# Side-chain replacements in a nanobody against a DUF971 domain-containing protein

Target, a DUF971 domain-containing protein from the Bacteroidota/Chlorobiota group: MRPTSIKKTDADTLTVTWDDGAVTPLAIRLLRDECPCAECKGEQILLHQVLPVVQPKRPGHYDIQSLAPVGSYALQIAWGDGHATGLYSWEYLRALASTERSTPAGTP

Starting binder, a 116-residue nanobody: QVQLVESGGGLVRTGGSLRLSCAASGSSVSIFLAKWYRQAPGLQREWIATIFRSGSTRYASSVEGRFTGSRENEETVYLYLNNLEPEDTAVYYCEVFLYSDMRSYWGQGTQVTVSS

Folding the sequences together gives this model.
């Protein structure tokens, strides 16, 4: 399943339309909080282990500056705080969106 | 090859508690997103919880307040089942997404049985 459209549809929503016609709204805050890059992964581990207090976000942390496809398999999001190292595969975008209605491959 | 093992199921009385675990094994395994499902006999599989990469969690309304998901480390997540009721009797499944190979994997399931 591949996207046919990826658009910011309001201030806090990025909407993906898929090649089967499905429409998937994704919270922009969720996309930022679940950025798949190694830098974000390392930061989450450090904060969990060492600092229980919430750290302030930089200006533009939740603002999308640009969107670009990478090859045929992923979306790159450039954030307003300068962070642009996250590559969101189509599989990951679907997994993030399916909080209540996931259809697992190879159902047991 | 990645392998998933769910464990921690068993027989428990109404009001009891269990901890389910879902452990991934393989070279350089890192769970980015984990989901818990359950399937009672004769019913469709039901999503019950998501544990995100960040450690944030979401729950189906049927279990919210009673079940808690958590991440132990990059290879293991838990689901704590509290105040269990006979209606919670099901096989519980874990699905994990591993970003490194852009694939999801399923465990074989672990049986939870809640007696009156």
């Amino acid at each position: 399943m591949r996207p046919t459209s990826i658009k910011k549809t309001d201030a806090d929503t990025l909407t993906v339309t898929w090649d089967d016609g499905a429409v998937t709204p994704l919270a922009i805050r969720l996309l930022r909080d679940e950025c798949p890059c190694a830098e974000c992964k390392g930061e989450q581990i450090l904060l969990h282990q060492v600092l229980p207090v919430v750290q302030p976000k930089r200006p533009g942390h939740y603002d999308i500056q640009s969107l670009a496809p990478v090859g045929s398999y992923a979306l790159q999001i450039a954030w307003g705080d300068g962070h642009a190292t996250g590559l969101y595969s189509w599989e990951y975008l679907r997994a993030l969106a399916s909080t209540e209605r996931s259809t697992p491959a190879g159902t047991p | 090859q990645v392998q998933l093992v769910e464990s921690g199921g068993g027989l428990v009385r109404t009001g009891g508690s269990l901890r389910l675990s879902c452990a991934a094994s393989g070279s350089s395994v890192s769970i980015f997103l984990a989901k818990w499902y359950r399937q009672a006999p004769g019913l469709q599989r039901e999503w019950i919880a998501t544990i995100f990469r960040s450690g944030s969690t979401r729950y189906a309304s049927s279990v919210e307040g009673r079940f808690t998901g958590s991440r132990e480390n990059e290879e293991t997540v838990y689901l704590y089942l509290n105040n269990l009721e006979p209606e919670d009797t099901a096989v519980y499944y874990c699905e994990v997404f591993l970003y490194s190979d852009m694939r999801s994997y399923w465990g074989q399931g672990t049986q939870v049985t809640v007696s009156s």

The target site comprises a stretch from L30 to K41, with acidic E34 and a cysteine-containing loop, and a helix bearing E91, Y92, A95 and L96. Initially, the binder's CDR2 meets the first region, while CDR1 and CDR3 lie mainly against the helix. Numbering is sequential along each chain, not by an antibody scheme. None of these binders has been made or assayed, and all structures and outcomes are computed.

## Trial 1: F52->L + S54->G + F97->Y

F52->L + S54->G + F97->Y is predicted to disfavor binding strongly. In the starting binder, F52 rests against target L30, E34 and L96, S54 hydrogen-bonds to target E34, and F97 touches target E91 and Y92. The variant has no reliable placement, and the three effects cannot be separated.

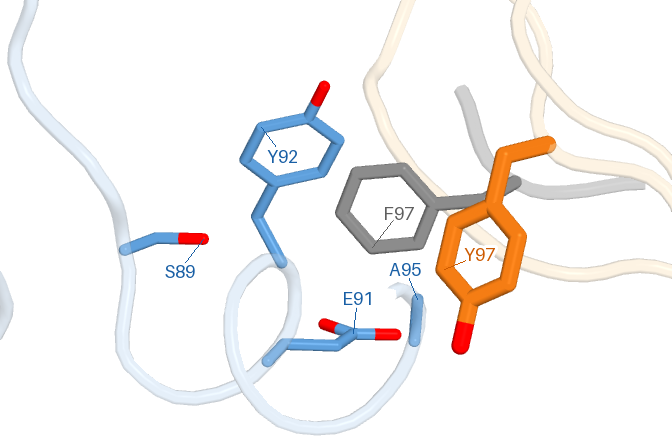
Binder F97->Y beside target E91, Y92 and A95, with the old side chain gray, the new one orange and target residues blue. Throughout, dashed lines are the polar contacts of just the one model drawn; the text follows the consensus of the predictions, so the two can differ.

## Trial 2: S56->V + R58->Y + E95->D

S56->V + R58->Y + E95->D yields a binder predicted to grip far less firmly than the running best. The original residues only graze target E34, L30 and P104, respectively, so their contacts do not explain why the variant finds no dependable pose.

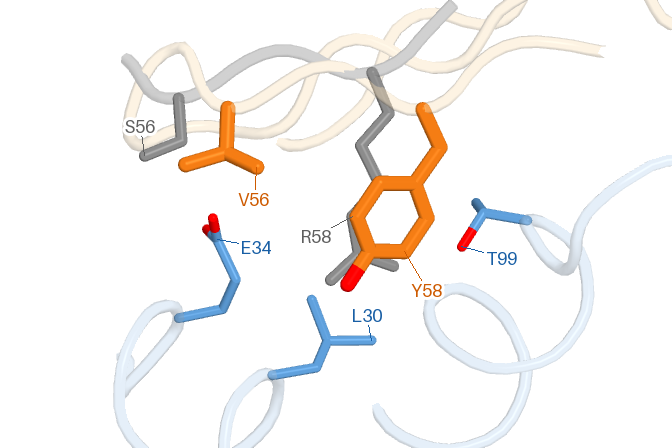
Binder S56->V and R58->Y near target L30, E34 and T99.

## Trial 3: L33->K + E95->R

In the L33->K + E95->R variant, predicted binding is much weaker than in the running best, with no settled pose. Binder L33 lies against target A95 and L96, while binder E95 skims target P104. A charge may suit that nonpolar helix patch poorly, although the charge reversal at binder position 95 could also contribute.

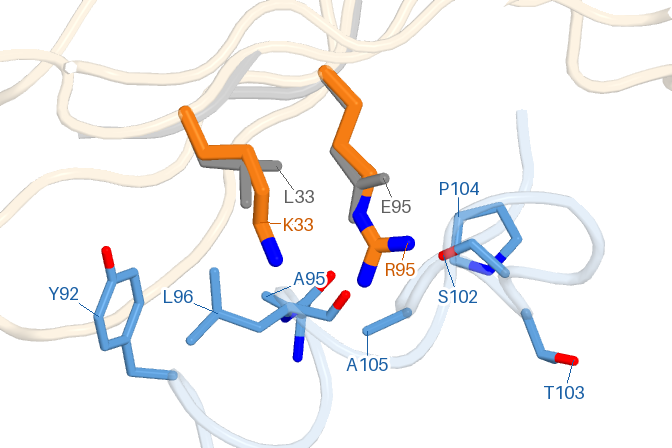
Binder L33->K + E95->R, overlaid on the earlier pose, near target A95, L96 and P104.

## Trial 4: F97->V

If tested, F97->V is expected to come out behind the running best. The CDR3 phenylalanine leans on target E91 and Y92, whereas the valine variant cannot be placed with confidence. Valine is probably too short to cover the same surface.

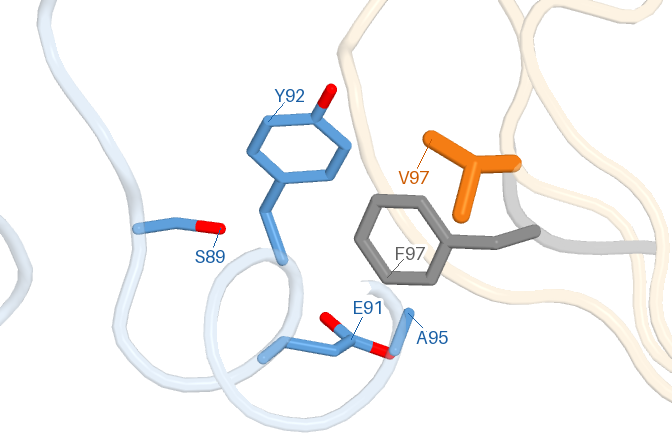
Binder F97->V beside target E91 and Y92.

## Trial 5: T50->Q + F52->Y

With T50->Q + F52->Y, predicted binding improves. Binder Y52 keeps the ring contacts with target L30, E34 and L96, and Q50 brushes target S98 as well as T99. The pose shifts: binder K35 gains a hydrogen bond to target S98 and R53 one to the target D33 backbone, while binder L33 leaves the helix. The new polar contacts may account for the gain. Both replacements are carried forward.

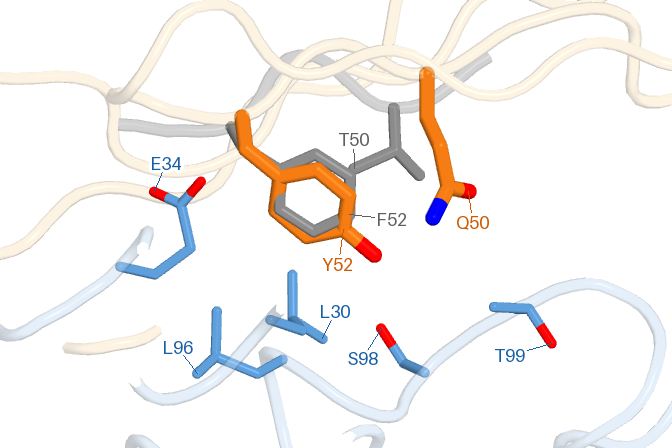
Binder T50->Q + F52->Y with target L30, E34, L96, S98 and T99.

## Trial 6: R53->V + Y99->W + M102->W

R53->V + Y99->W + M102->W strongly disfavors binding in the prediction, leaving the pose unresolved. Binder R53 forms a salt bridge with target E34 and hydrogen bonds to the backbone of target D33 and C40, which a valine side chain cannot supply. The tryptophans add bulk where binder Y99 meets target K41 and Y92, and M102 meets target E91 and Y92.

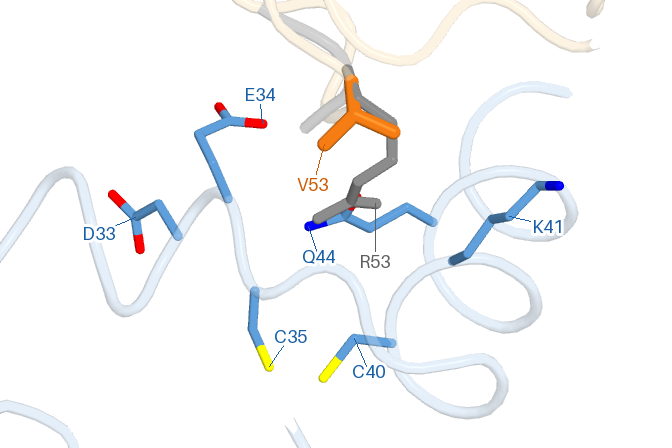
Binder R53->V among target D33, E34, C40 and K41.

## Trial 7: R53->V + Y99->W

R53->V + Y99->W yields a binder expected to hold the target far less firmly than the running best. Restoring binder M102 does not recover a credible pose, so the remaining pair suffices for the loss. Removal of the arginine's polar network is a plausible cause, but W99 is not cleared.

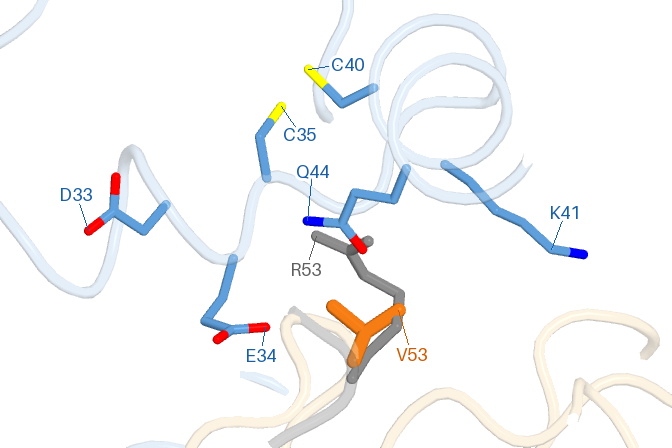
Binder R53->V beside target E34, C35, K41 and Q44.

## Trial 8: F32->L + R53->H + S54->Y

In the F32->L + R53->H + S54->Y variant, the modelled association is weaker than in the running best. The pose shifts, and binder L32 keeps target Y92 while trading A95 for P36. Binder H53 retains its main-chain bond to target E34 but lacks the arginine's salt bridge and other hydrogen bonds. Binder Y54 touches target D33 and Q44 in place of bonding to E34. These polar losses in CDR2 may explain the decline.

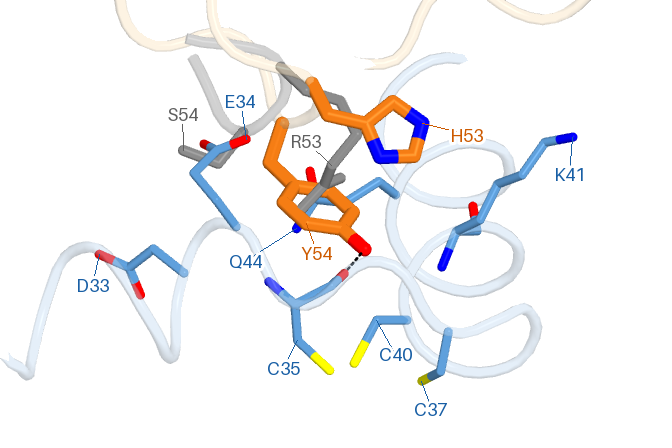
Binder R53->H and S54->Y near target D33, E34, K41 and Q44.

## Trial 9: F32->L + S56->R + Y99->R

F32->L + S56->R + Y99->R is predicted to finish ahead of the running best. In a shifted pose, binder L32 again contacts target P36 and Y92. Binder R56 turns a marginal contact into a salt bridge with target D33 and rests on L30, though close to the like-charged target R29. Binder R99 leaves target K41 and Y92 to hydrogen-bond to the P36 backbone and touch A38. Together these changes appear to offset the loss of binder R53's salt bridge, and all three are kept.

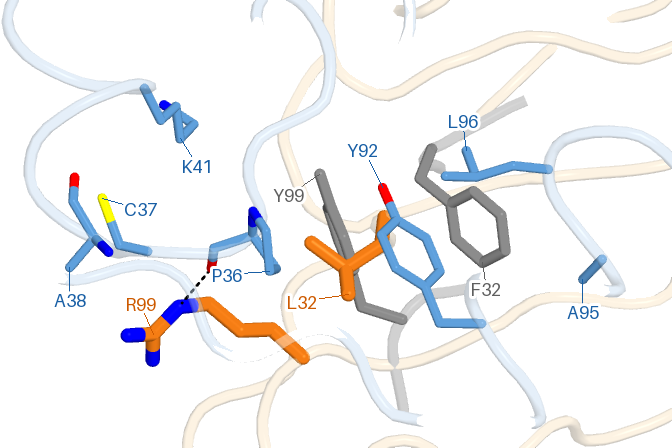
Binder F32->L and Y99->R around target P36, A38, K41 and Y92.

## Trial 10: L33->H + R56->L + R99->N

With L33->H + R56->L + R99->N, predicted binding worsens sharply, and no trustworthy pose emerges. Leucine cannot form binder R56's salt bridge, asparagine has less reach than R99 toward target P36, and histidine puts a polar ring where L33 meets target A95. Any of these could be responsible.

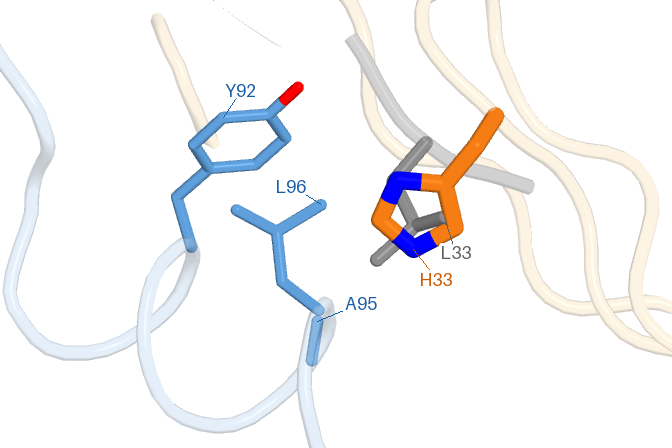
Binder L33->H near target Y92, A95 and L96.

## Trial 11: R99->L

R99->L in CDR3 is predicted to disfavor binding. Leucine lies against target P36, C37 and A38 but loses the hydrogen bond to the P36 backbone, and binder R53 also loses its contacts with that proline. Nonpolar contact with this loop apparently does not make up for those interactions.

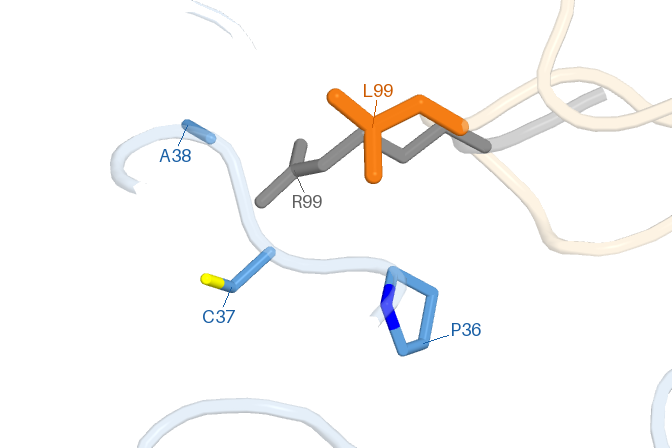
Binder R99->L against target P36, C37 and A38.

## Trial 12: S54->Y

S54->Y gives a binder with a looser predicted grip than the running best. Tyrosine reaches target D33, E34, Q44 and I45 and bonds to the C40 backbone. However, both the side-chain and main-chain hydrogen bonds from serine to target E34 disappear, and binder R56 leaves target L30. The serine's close fit to E34 seems worth more than the wider contact.

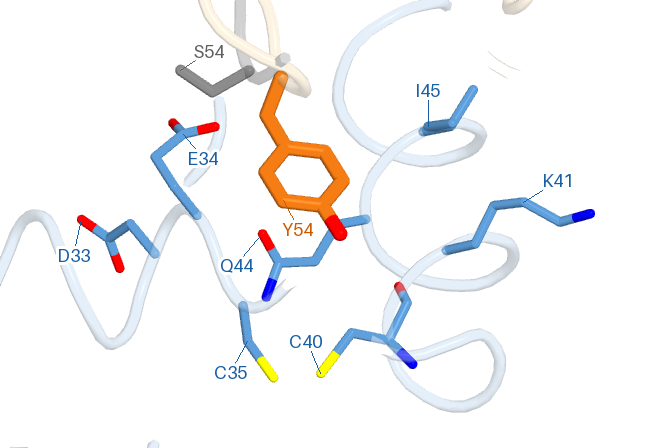
Binder S54->Y with target D33, E34, C40, Q44 and I45.

## Trial 13: L33->A

In the L33->A variant, computed binding is weaker than in the running best. Alanine scarcely reaches target A95, which leucine contacts directly. Binder Q50 gains a hydrogen bond to the backbone of that target residue, apparently without compensating for the lost packing.

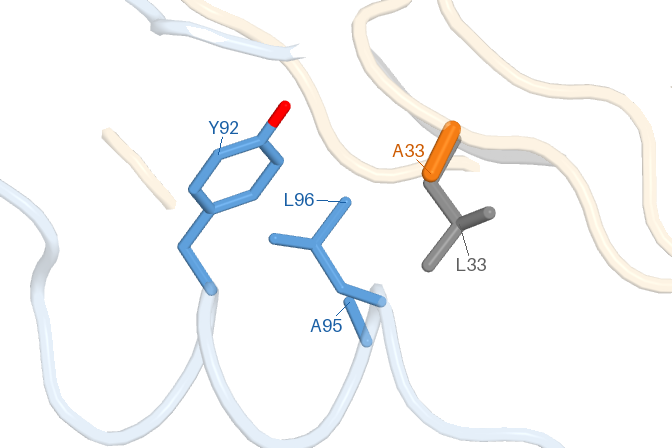
Binder L33->A facing target Y92, A95 and L96.

## Trial 14: L33->G + F97->W

If tested, L33->G + F97->W is expected to fall far behind the running best. Its position on the target is uncertain. Glycine removes the side chain facing target A95, and tryptophan may crowd the place where binder F97 meets target E91, Y92 and A95.

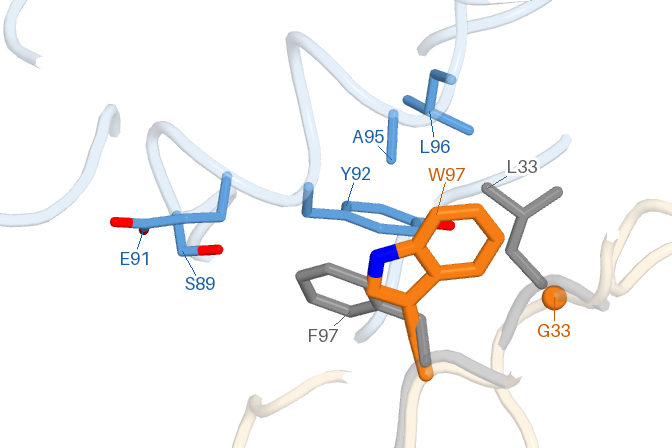
Binder L33->G + F97->W, overlaid on the earlier pose, beside target E91, Y92 and A95.

## Trial 15: L33->T

With L33->T, predicted binding improves. Threonine preserves the contact with target A95. Binder K35 gains a hydrogen bond to the target A97 backbone, W47 reaches target S98, and Q50 switches a backbone bond from target L96 to A95. Threonine may be large enough to touch the helix, unlike alanine, yet compact enough to let its neighbors approach. The replacement is carried forward.

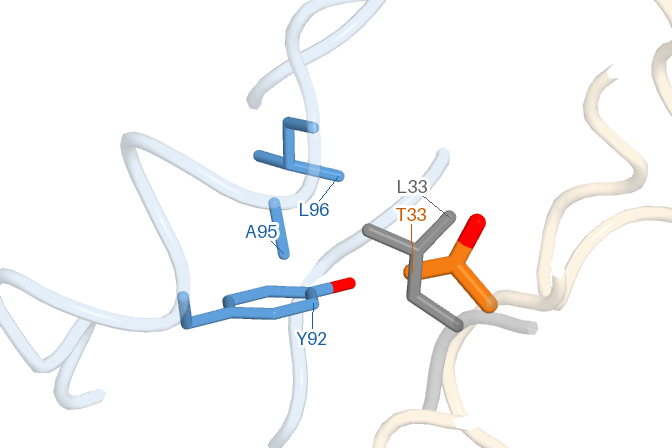
Binder T33, replacing leucine, beside target Y92, A95 and L96.

## Trial 16: Y52->R

Y52->R in CDR2 is predicted to disfavor binding strongly. Tyrosine lies against target L30, E34 and L96 and hydrogen-bonds to S98 and the L96 backbone. The arginine variant adopts another pose, keeping target L30 and forming a salt bridge with target E100. The original pose probably depends on a ring in this largely nonpolar patch.

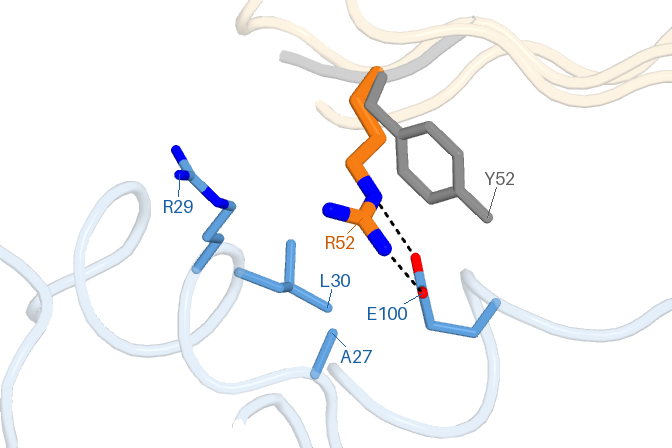
Binder Y52->R near target R29, L30 and E100, with the old binder overlaid on the new pose.

## Trial 17: L32->F + Q50->T + R53->K

L32->F + Q50->T + R53->K yields a binder predicted to grip much less firmly than the running best. In a shifted pose, binder F32 adds contact with target K41, but T50 loses the glutamine's hydrogen bonds to target A95 and S98. Binder K53 bonds to the target D33 backbone instead of that of C35, P36 and C37. Binder R56 also loses a salt bridge with target E34, and R99 its bond to target P36. The combined polar losses probably outweigh the added contact.

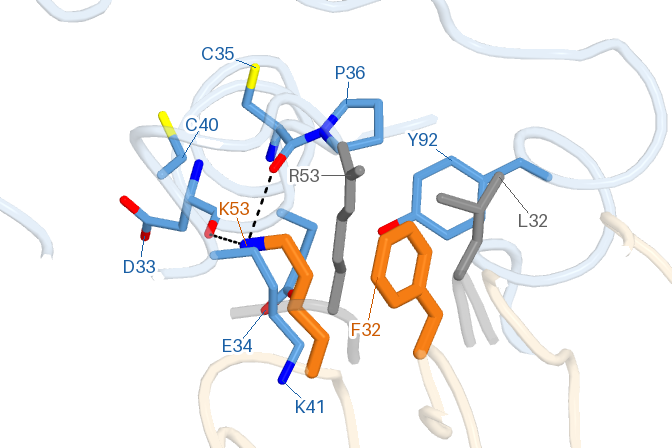
Binder R53->K and L32->F around target D33, E34, P36, K41 and Y92.

## Final design and preferences of the target

The overall best is the trial 15 design, carrying F32->L + L33->T + T50->Q + F52->Y + S56->R + Y99->R. It is predicted to bind far better than the starting nanobody, with a confidently modelled interface.

Final binder: QVQLVESGGGLVRTGGSLRLSCAASGSSVSILTAKWYRQAPGLQREWIAQIYRSGRTRYASSVEGRFTGSRENEETVYLYLNNLEPEDTAVYYCEVFLRSDMRSYWGQGTQVTVSS

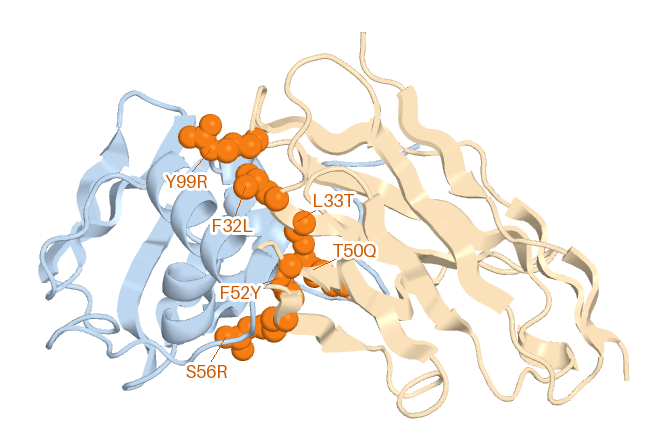
The final complex, with the target pale blue, the binder pale orange and side chains that differ from the start as orange spheres.

At the target's acidic patch and adjoining loop, the predictions favor hydrogen-bond donors. Binder S54 bonds to target E34, R56 pairs with D33 and E34, and R53 and R99 reach the loop backbone around target P36. The cases for R53 and R56 rest on combined replacements.

Along the target helix, they favor aromatic rings at binder positions 52 and 97 and a compact threonine at 33 against target A95. Binder K35, Q50 and Y52 add hydrogen bonds across target A95 to S98, while L32 spans target P36 and Y92.

Single replacements argue against arginine at binder position 52, tyrosine at 54, leucine at 99, valine at 97 and alanine at 33. In these models, extra contact area does not pay when it costs hydrogen bonds to target E34 or the P36 loop.